Client: The site is a largely helical surface where leucines, a valine and a proline lie among polar and charged side chains. How does a binder cover the greasy parts while accommodating their polar neighbours? The target is a CARD domain-containing protein from Myripristis murdjan, and the design is a 94-residue minibinder.

Target sequence: MPADERLRAVRTEFIERVSGPVLSSLLLQLRALNVINSREEETVKDVTPRPDKATKLIDMVINKGQEASSHMITILCELDEFLSAHLGLRDRR

Starting binder: QRLSLRELVREAARILRDFIEHVLEHPGDGEFLKRAERQARSFDRFFRRLARRAGDDGDDDDDARYREKFRRIFRSFRDFIRKLRREARRIRRQ

Backbone model:
């Protein structure tokens, strides 16, 4: 399954369950890897409440396509073992 | 366009401060604290990787100083979580 389709399948659970610190760390890593640029980072950084911020980020990444989505999955697996396992993102790529 | 090591340390400290506040909302929850300790190790590995990339051209004494601050932040945070886990176990025994 393509990475953007994998993210789309877990979208609702990601939004509900991701913690603020994990979400902020994910945003920072995507910025550092140039998956998102500084302007895109700013559109997400201060969004509140947390579910709206998570929605903005995951939709942005999904819309960027398979490569961006693959980066997000890899990062999430490194940042949050329990959430990525719960979402089924750890078993296959 | 590249993140400086100074910016990375600042953002990591802010993220960890937020995480500390999150952890303090669950002081007696041993399962949560166990996951929080694992999360802290994941953050440590993750931000160390970022710091390596940010300071790749770093013969700068400032870079060495910021790397040391970075190590201290994560070490202190993991020690804090371990102390909370011990305290939670002590309270349950009473």
């Amino acid at each position: 399954m393509p990475a953007d389709e994998r993210l789309r399948a877990v979208r609702t659970e990601f939004i509900e369950r991701v913690s603020g610190p994990v979400l902020s760390s994910l945003l920072l890593q995507l910025r550092a890897l140039n998956v998102i640029n500084s302007r895109e980072e700013e559109t997400v950084k201060d969004v509140t409440p947390r579910p709206d911020k998570a929605t903005k980020l995951i939709d942005m990444v999904i819309n960027k396509g398979q490569e961006a989505s693959s980066h997000m999955i890899t990062i999430l697996c490194e940042l949050d073992e329990f959430l990525s396992a719960h979402l089924g993102l750890r078993d296959r790529r | 366009q590249r993140l400086s090591l100074r910016e990375l340390v600042r953002e990591a400290a802010r993220i960890l401060r937020d995480f500390i506040e999150h952890v303090l909302e669950h002081p007696g929850d041993g399962e949560f604290l166990k996951r929080a300790e694992r999360q802290a190790r994941s953050f440590d590995r993750f931000f160390r990787r970022l710091a390596r990339r940010a300071g790749d051209d770093g013969d700068d004494d400032d870079d060495a100083r910021y790397r040391e601050k970075f190590r201290r932040i994560f070490r202190s945070f993991r020690d804090f979580i371990r102390k909370l886990r011990r305290e939670a176990r002590r309270i349950r025994r009473q």

Consultant: Everything I say about structure and binding comes from computed predictions, with nothing measured. Each step edits the binder and is compared with the template, meaning the best design so far.

Client: True or false: L5T strengthens predicted binding.

Consultant: False; it is predicted to weaken. Neither side chain at this first-helix position steadily touches the target, yet binder L3 and F47 both lose target L28. The effect may be indirect, since threonine suits helices less than leucine.

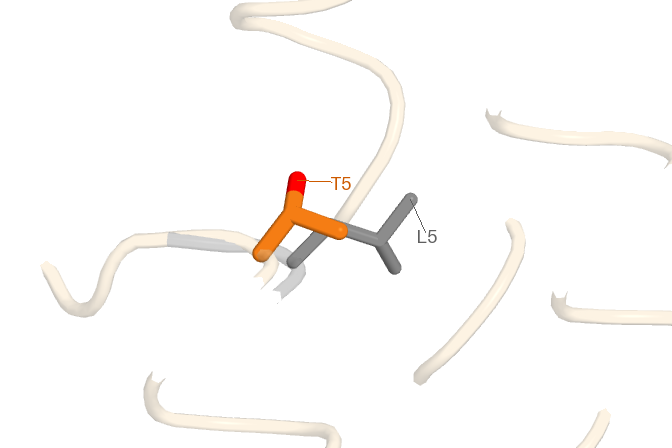
L5T, with no target residue near enough to draw; close-ups show old side chains in gray, new ones in orange and target residues in blue. These views use one predicted model apiece and draw its polar contacts as dashes; the text counts only contacts that most of the models share.

Client: How does binding shift, if at all, with L8M/R38N/F47W?

Consultant: The prediction shifts downward, with no reliable placement of the binder. In the template, binder F47 rests on target L28, L8 grazes it, and R38 lies against target F82. Tryptophan might crowd the leucine, but the three effects cannot be separated.

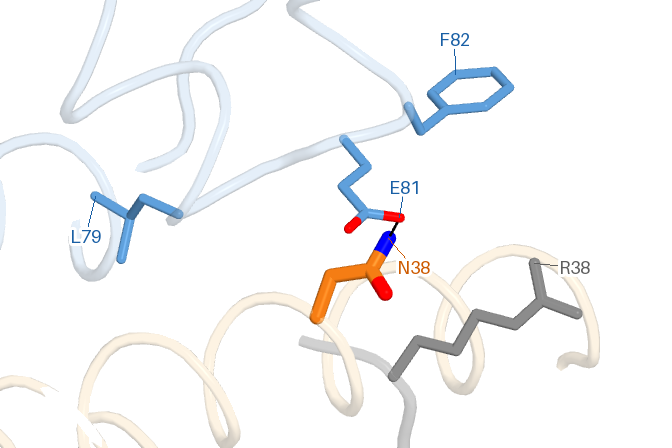
R38N beside target L79, E81 and F82.

Client: Claim: L3A/R35D is a better binder than the template. Agree or disagree?

Consultant: Disagree; it is predicted to bind far worse, and its position is uncertain. Binder L3, in the opening loop, covers target L28 and A32, while R35, in the second helix, leans on target F82. Both replacements are shorter and probably cover less.

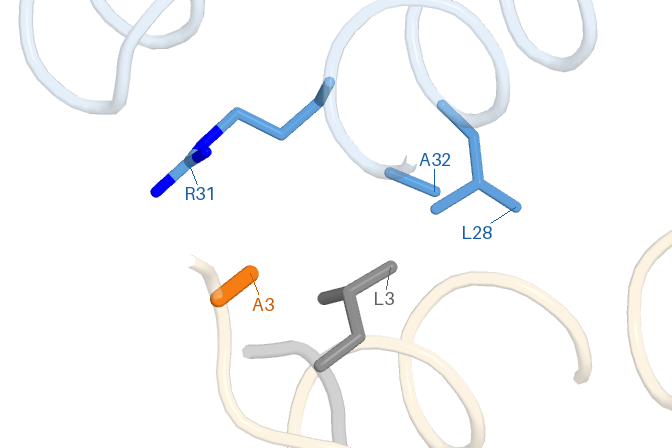
L3A near target L28, R31 and A32.

Client: True or false: Q1N/Q39E/F43V tightens binding.

Consultant: False; expected binding falls sharply, with no dependable pose. Binder Q1 has a backbone hydrogen bond with target R31, Q39 bonds to the backbone of target L79, and F43 spans target P21, V22, S25 and L79. Valine could hardly fill the ring's space, though any of these edits may contribute.

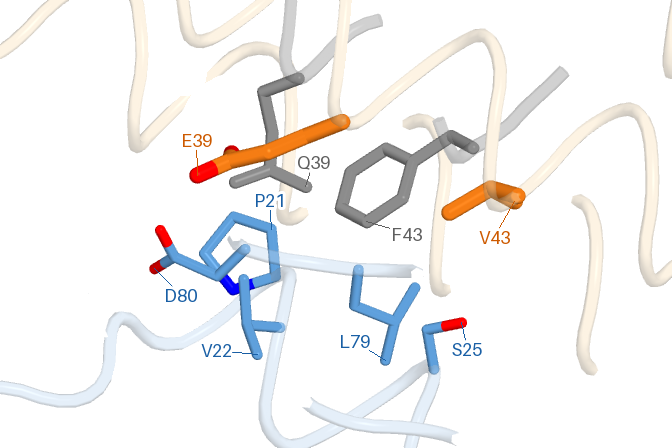
Q39E/F43V with target P21, V22, S25, L79 and D80.

Client: Which way does binding move with L3A/F46G?

Consultant: Far downward in the prediction, and the complex is unresolved. Besides trimming the loop leucine, this removes a second-helix ring that sits on target Q29 and L79. Glycine may also loosen that helix.

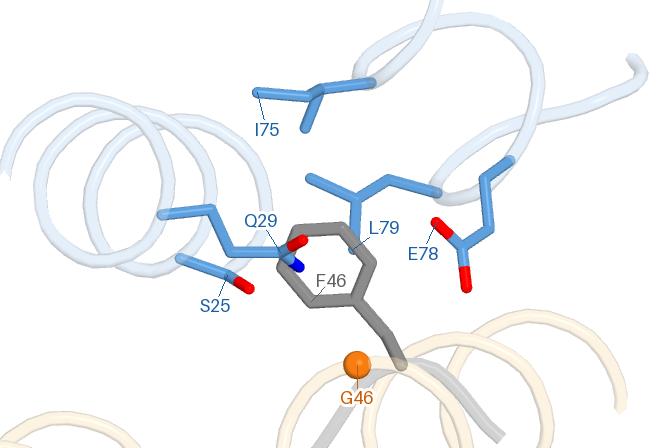
F46G facing target S25, Q29, I75, E78 and L79.

Client: Claim: F19I/R53S beats the template. Do you agree?

Consultant: No; modelled binding is much weaker, without a trustworthy pose. Binder F19 lies on target P21, whereas R53 only brushes target L33. Aromatic faces pair well with proline, so I suspect the lost ring, but neither edit is isolated.

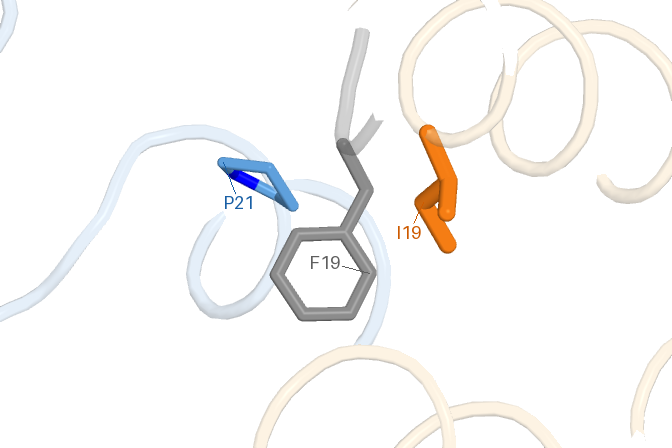
F19I next to target P21.

Client: True or false: Q1F/F19Y/Q39Y improves binding.

Consultant: False; it is predicted to be far weaker, with no settled arrangement. Tyrosine keeps a ring for target P21 but adds a hydroxyl, and both binder glutamines become bulky aromatics. Keeping a ring at position 19 is not enough in this combination.

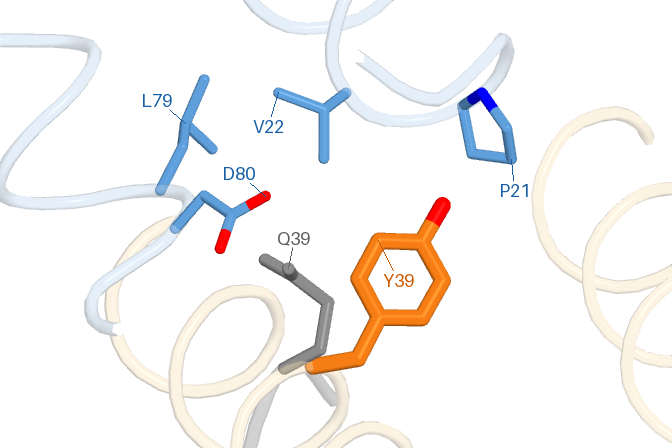
Q39Y laid onto the earlier design's pose, with target P21, V22, L79 and D80.

Client: Can you tell me how binding shifts with L3F/Q39R/F43K?

Consultant: It is expected to drop steeply, and no convincing complex emerges. The loop leucine grows, and positive charges replace binder Q39 and F43 beside target V22 and L79. Burying charge there is plausibly costly, although the blame may be shared.

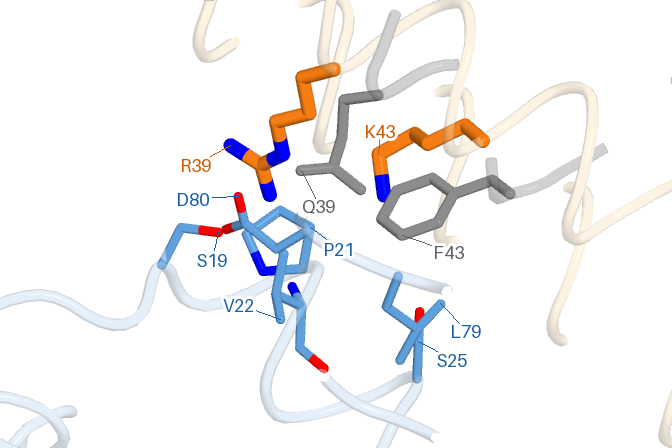
Q39R/F43K laid onto the earlier design's pose, with target S19, P21, V22, S25, L79 and D80.

Client: Claim: D18E is the better binder. Agree or disagree?

Consultant: Agree, it is predicted to bind better and becomes the template. Aspartate at this first-helix position scarcely reaches target P21. Glutamate rests against it and hydrogen-bonds to target S24. The charge is unchanged, so the extra methylene's reach is the likely benefit.

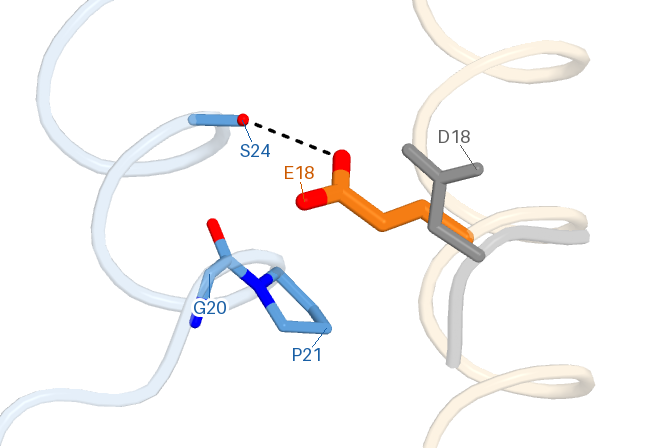
D18E with target G20, P21 and S24.

Client: True or false: F46M/F80I strengthens binding.

Consultant: True, predicted binding improves, and both edits carry forward. Binder F46 touches target S25, Q29 and L79; flexible methionine trades S25 for E78. Binder H22 also gains target S19, and L50 gains target Q29. Position 80, in the binder's third helix, has no steady target contact either way, but this step alone cannot divide the credit.

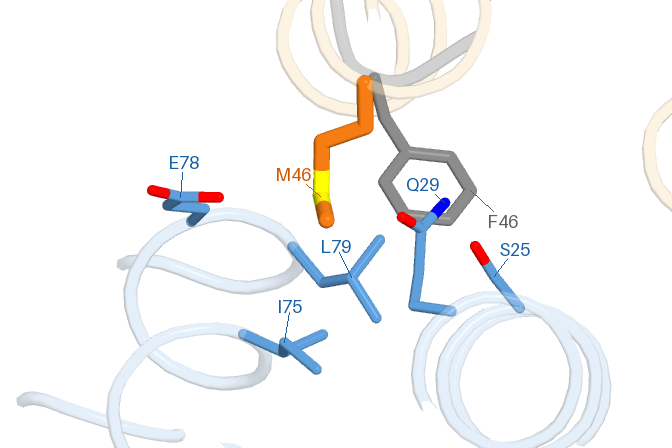
F46M among target S25, Q29, I75, E78 and L79.

Client: How does binding respond to E18H/R53Q?

Consultant: The prediction shifts far downward, leaving the pose in doubt. Histidine may be unable to reproduce binder E18's fit against target P21 and its bond to target S24. Binder R53 hardly meets target L33, though its replacement cannot be cleared.

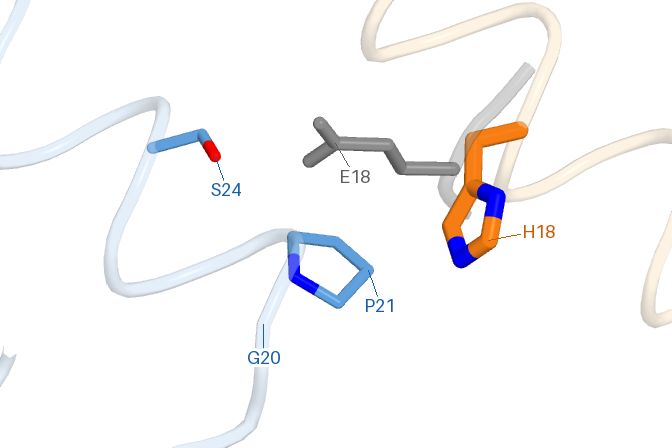
E18H near target G20, P21 and S24.

Client: Claim: M46F improves on the template. Agree or disagree?

Consultant: Disagree; it is predicted to bind far worse. The ring regains target S25 in place of E78, and binder Q39 bonds to the backbone of target L79. However, binder I15 loses target S25, and H22 loses target S19 and P21. I infer that the rigid ring hinders the first helix from seating. This single reversal supports methionine's part in the previous gain.

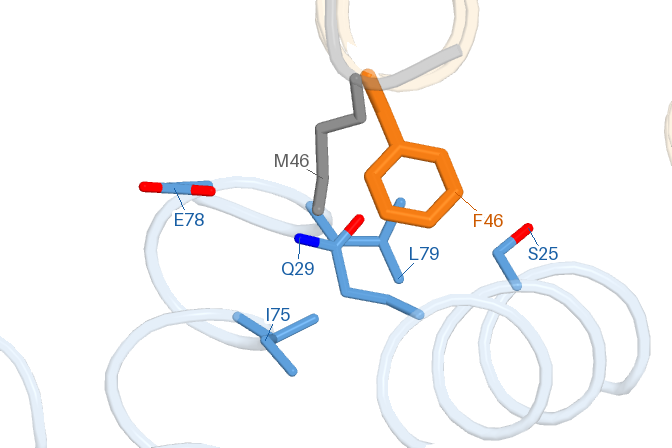
M46F among target S25, Q29, I75, E78 and L79.

Client: True or false: R2N/E7D/F19A makes binding stronger.

Consultant: False; computed binding is much weaker, with no credible pose. Binder R2 skims target R31, and E7 forms a salt bridge with it that shorter aspartate may not reach. Alanine also strips away the ring covering target P21.

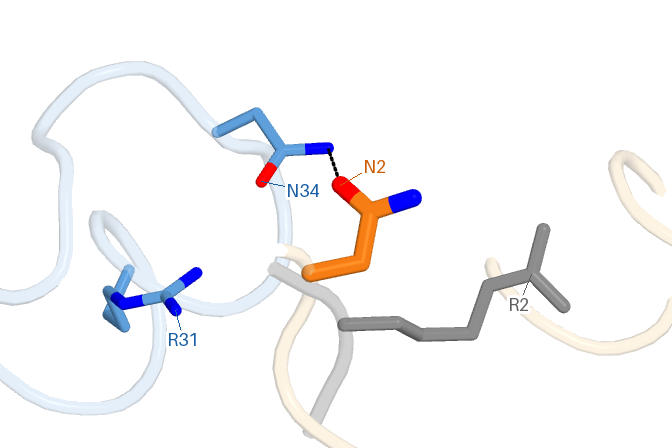
R2N beside target R31 and N34.

Client: What shift, if any, comes with L3E?

Consultant: A large predicted fall, and the binder has no clear placement. This lone edit puts a carboxylate where leucine covers target L28 and A32. That patch seems to need a suitably shaped nonpolar partner, despite the positive target R31 nearby.

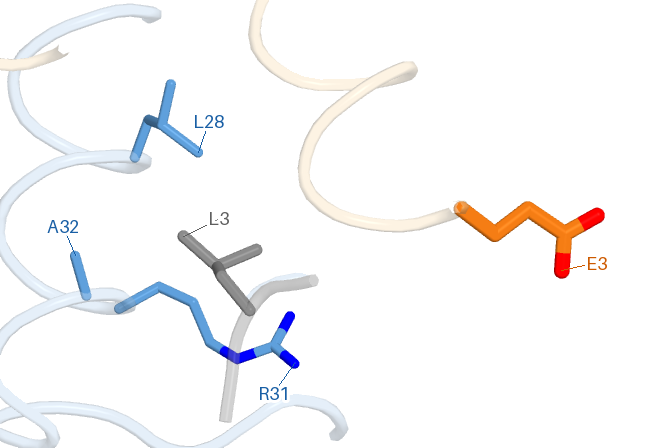
L3E laid onto the earlier design's pose, with target L28, R31 and A32.

Client: Claim: L3S/E11R outperforms the template. Do you agree?

Consultant: No; it is expected to bind far worse, and the pose is unreliable. Serine offers little cover for target L28 and A32. Binder E11 touches target L28 and forms a salt bridge with target K45, which arginine could repel. Either change might be responsible.

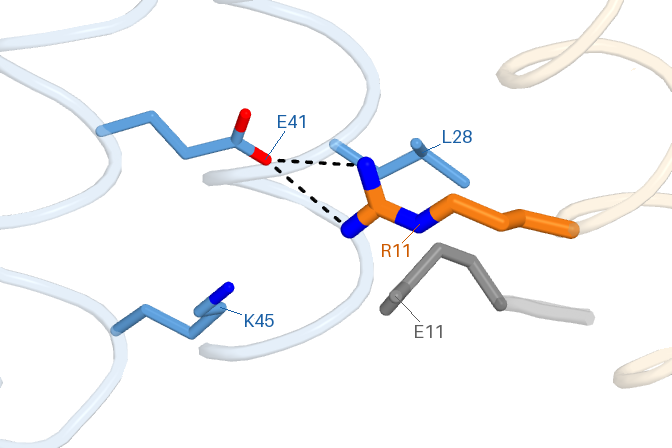
E11R with target L28, E41 and K45.

Client: True or false: Q1H/L50P strengthens binding.

Consultant: False; predicted binding drops heavily, with no well-defined complex. Binder Q1 bonds to target R31 through backbone, while L50 sits on target L28 and Q29. Proline probably disrupts the second helix, though histidine's effect is unknown.

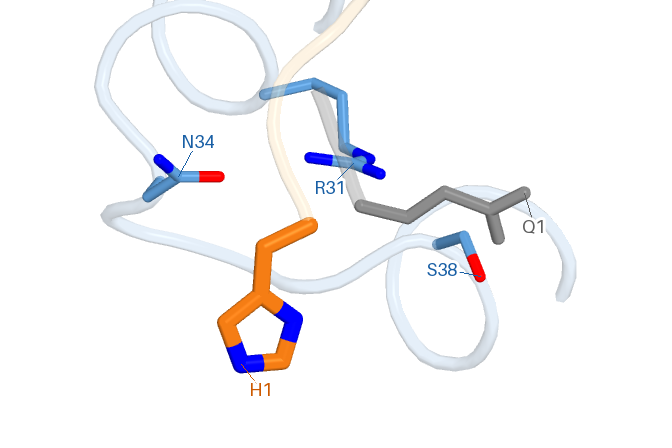
Q1H near target R31, N34 and S38.

Client: Could you say how binding shifts with E11L?

Consultant: It is predicted to stay about level, so the template stands. Leucine keeps the contact with target L28 and gives up the bridge to target K45, while binder R14 gains one with target D46. The original bridge appears dispensable, perhaps because the new one compensates.

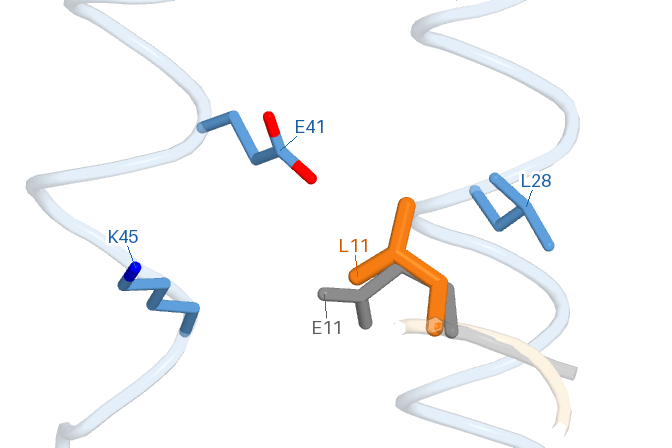
E11L with target L28, E41 and K45.

Client: Claim: E7Y/M46S/L50M is a better binder. Agree or disagree?

Consultant: Agree, modelled binding improves, and all three edits enter the template. Binder position 7 exchanges its salt bridge with target R31 for a hydrogen bond to target E41. Binder S46 lets go of target E78 and L79 but hydrogen-bonds to target Q29, and M50 adds target A32 to L28 and Q29.

Elsewhere, binder F43 moves from target P21 to L28, and Q39 meets target D80. Binder Q1 loses its bond to target R31, and L3 leaves target L28. The interface seems to resettle, and no single edit can take the credit.

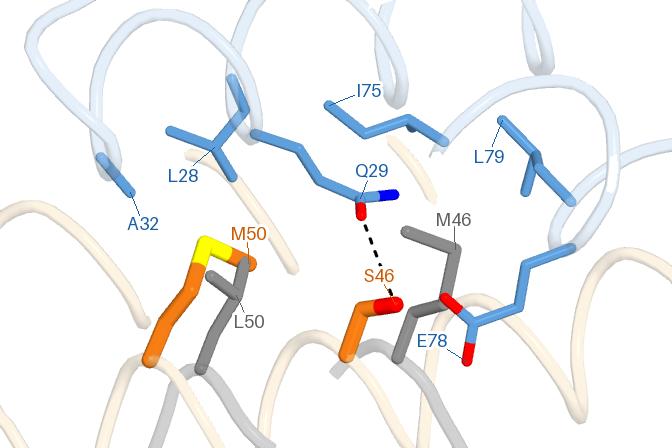
M46S/L50M with target L28, Q29, A32, I75, E78 and L79.

Client: True or false: S42A/S46F tightens binding.

Consultant: False; it is predicted to be far weaker. Binder A42 loses serine's hydrogen bond to the backbone of target E78 and only grazes L79. Binder F46 spreads over target S25, L28, Q29 and L79 but forfeits the bond to Q29. Binder F43 slides to target P21 and V22, and both it and I15 lose target L28. The ring may again be upsetting the fit, though the alanine could matter too.

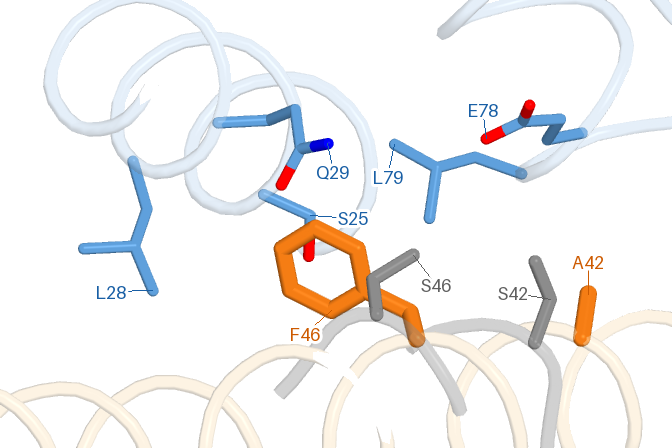
S42A/S46F with target S25, L28, Q29, E78 and L79.

Client: Which design comes out best overall?

Consultant: The one carrying E7Y/D18E/F46S/L50M/F80I. It is predicted to bind far better than the start, with a confidently modelled interface.

Final binder: QRLSLRYLVREAARILREFIEHVLEHPGDGEFLKRAERQARSFDRSFRRMARRAGDDGDDDDDARYREKFRRIFRSFRDIIRKLRREARRIRRQ

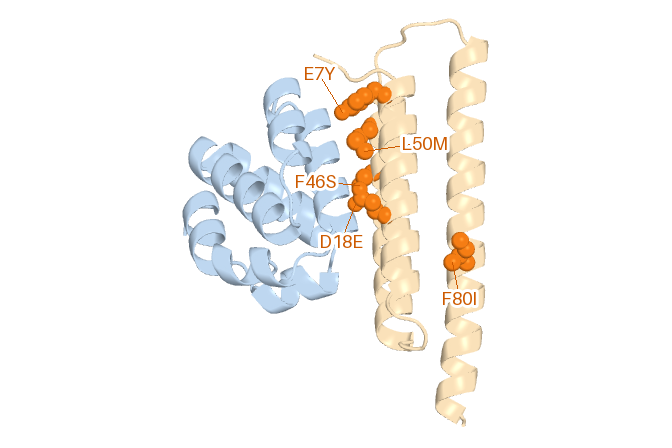
The whole final complex, with the target pale blue, the binder pale orange and side chains that differ from the start as orange spheres.

Client: So what does this target want from a binder?

Consultant: The predictions favor nonpolar cover around target L28 and A32, supplied by binder L3, L8, I15, F43 and M50. At target P21 they favor binder F19 alongside H22, with a glutamate at 18 long enough to bond to target S24.

Polar partners complete the fit: binder Y7 for target E41, Q39 for target D80, S42 for the backbone of target E78, and R38 and R49 for target E81 and E78. Binder position 46, facing target Q29, fares best with flexible methionine or, among accompanying edits, small hydrogen-bonding serine. Position 11 accepts glutamate or leucine.

The predictions argue against phenylalanine at binder position 46, negative charge at 3 and threonine at 5. Less certainly, because those edits come in groups, they discourage replacing F19 or F43, removing the hydroxyl at 42, and putting glycine or proline in the second helix.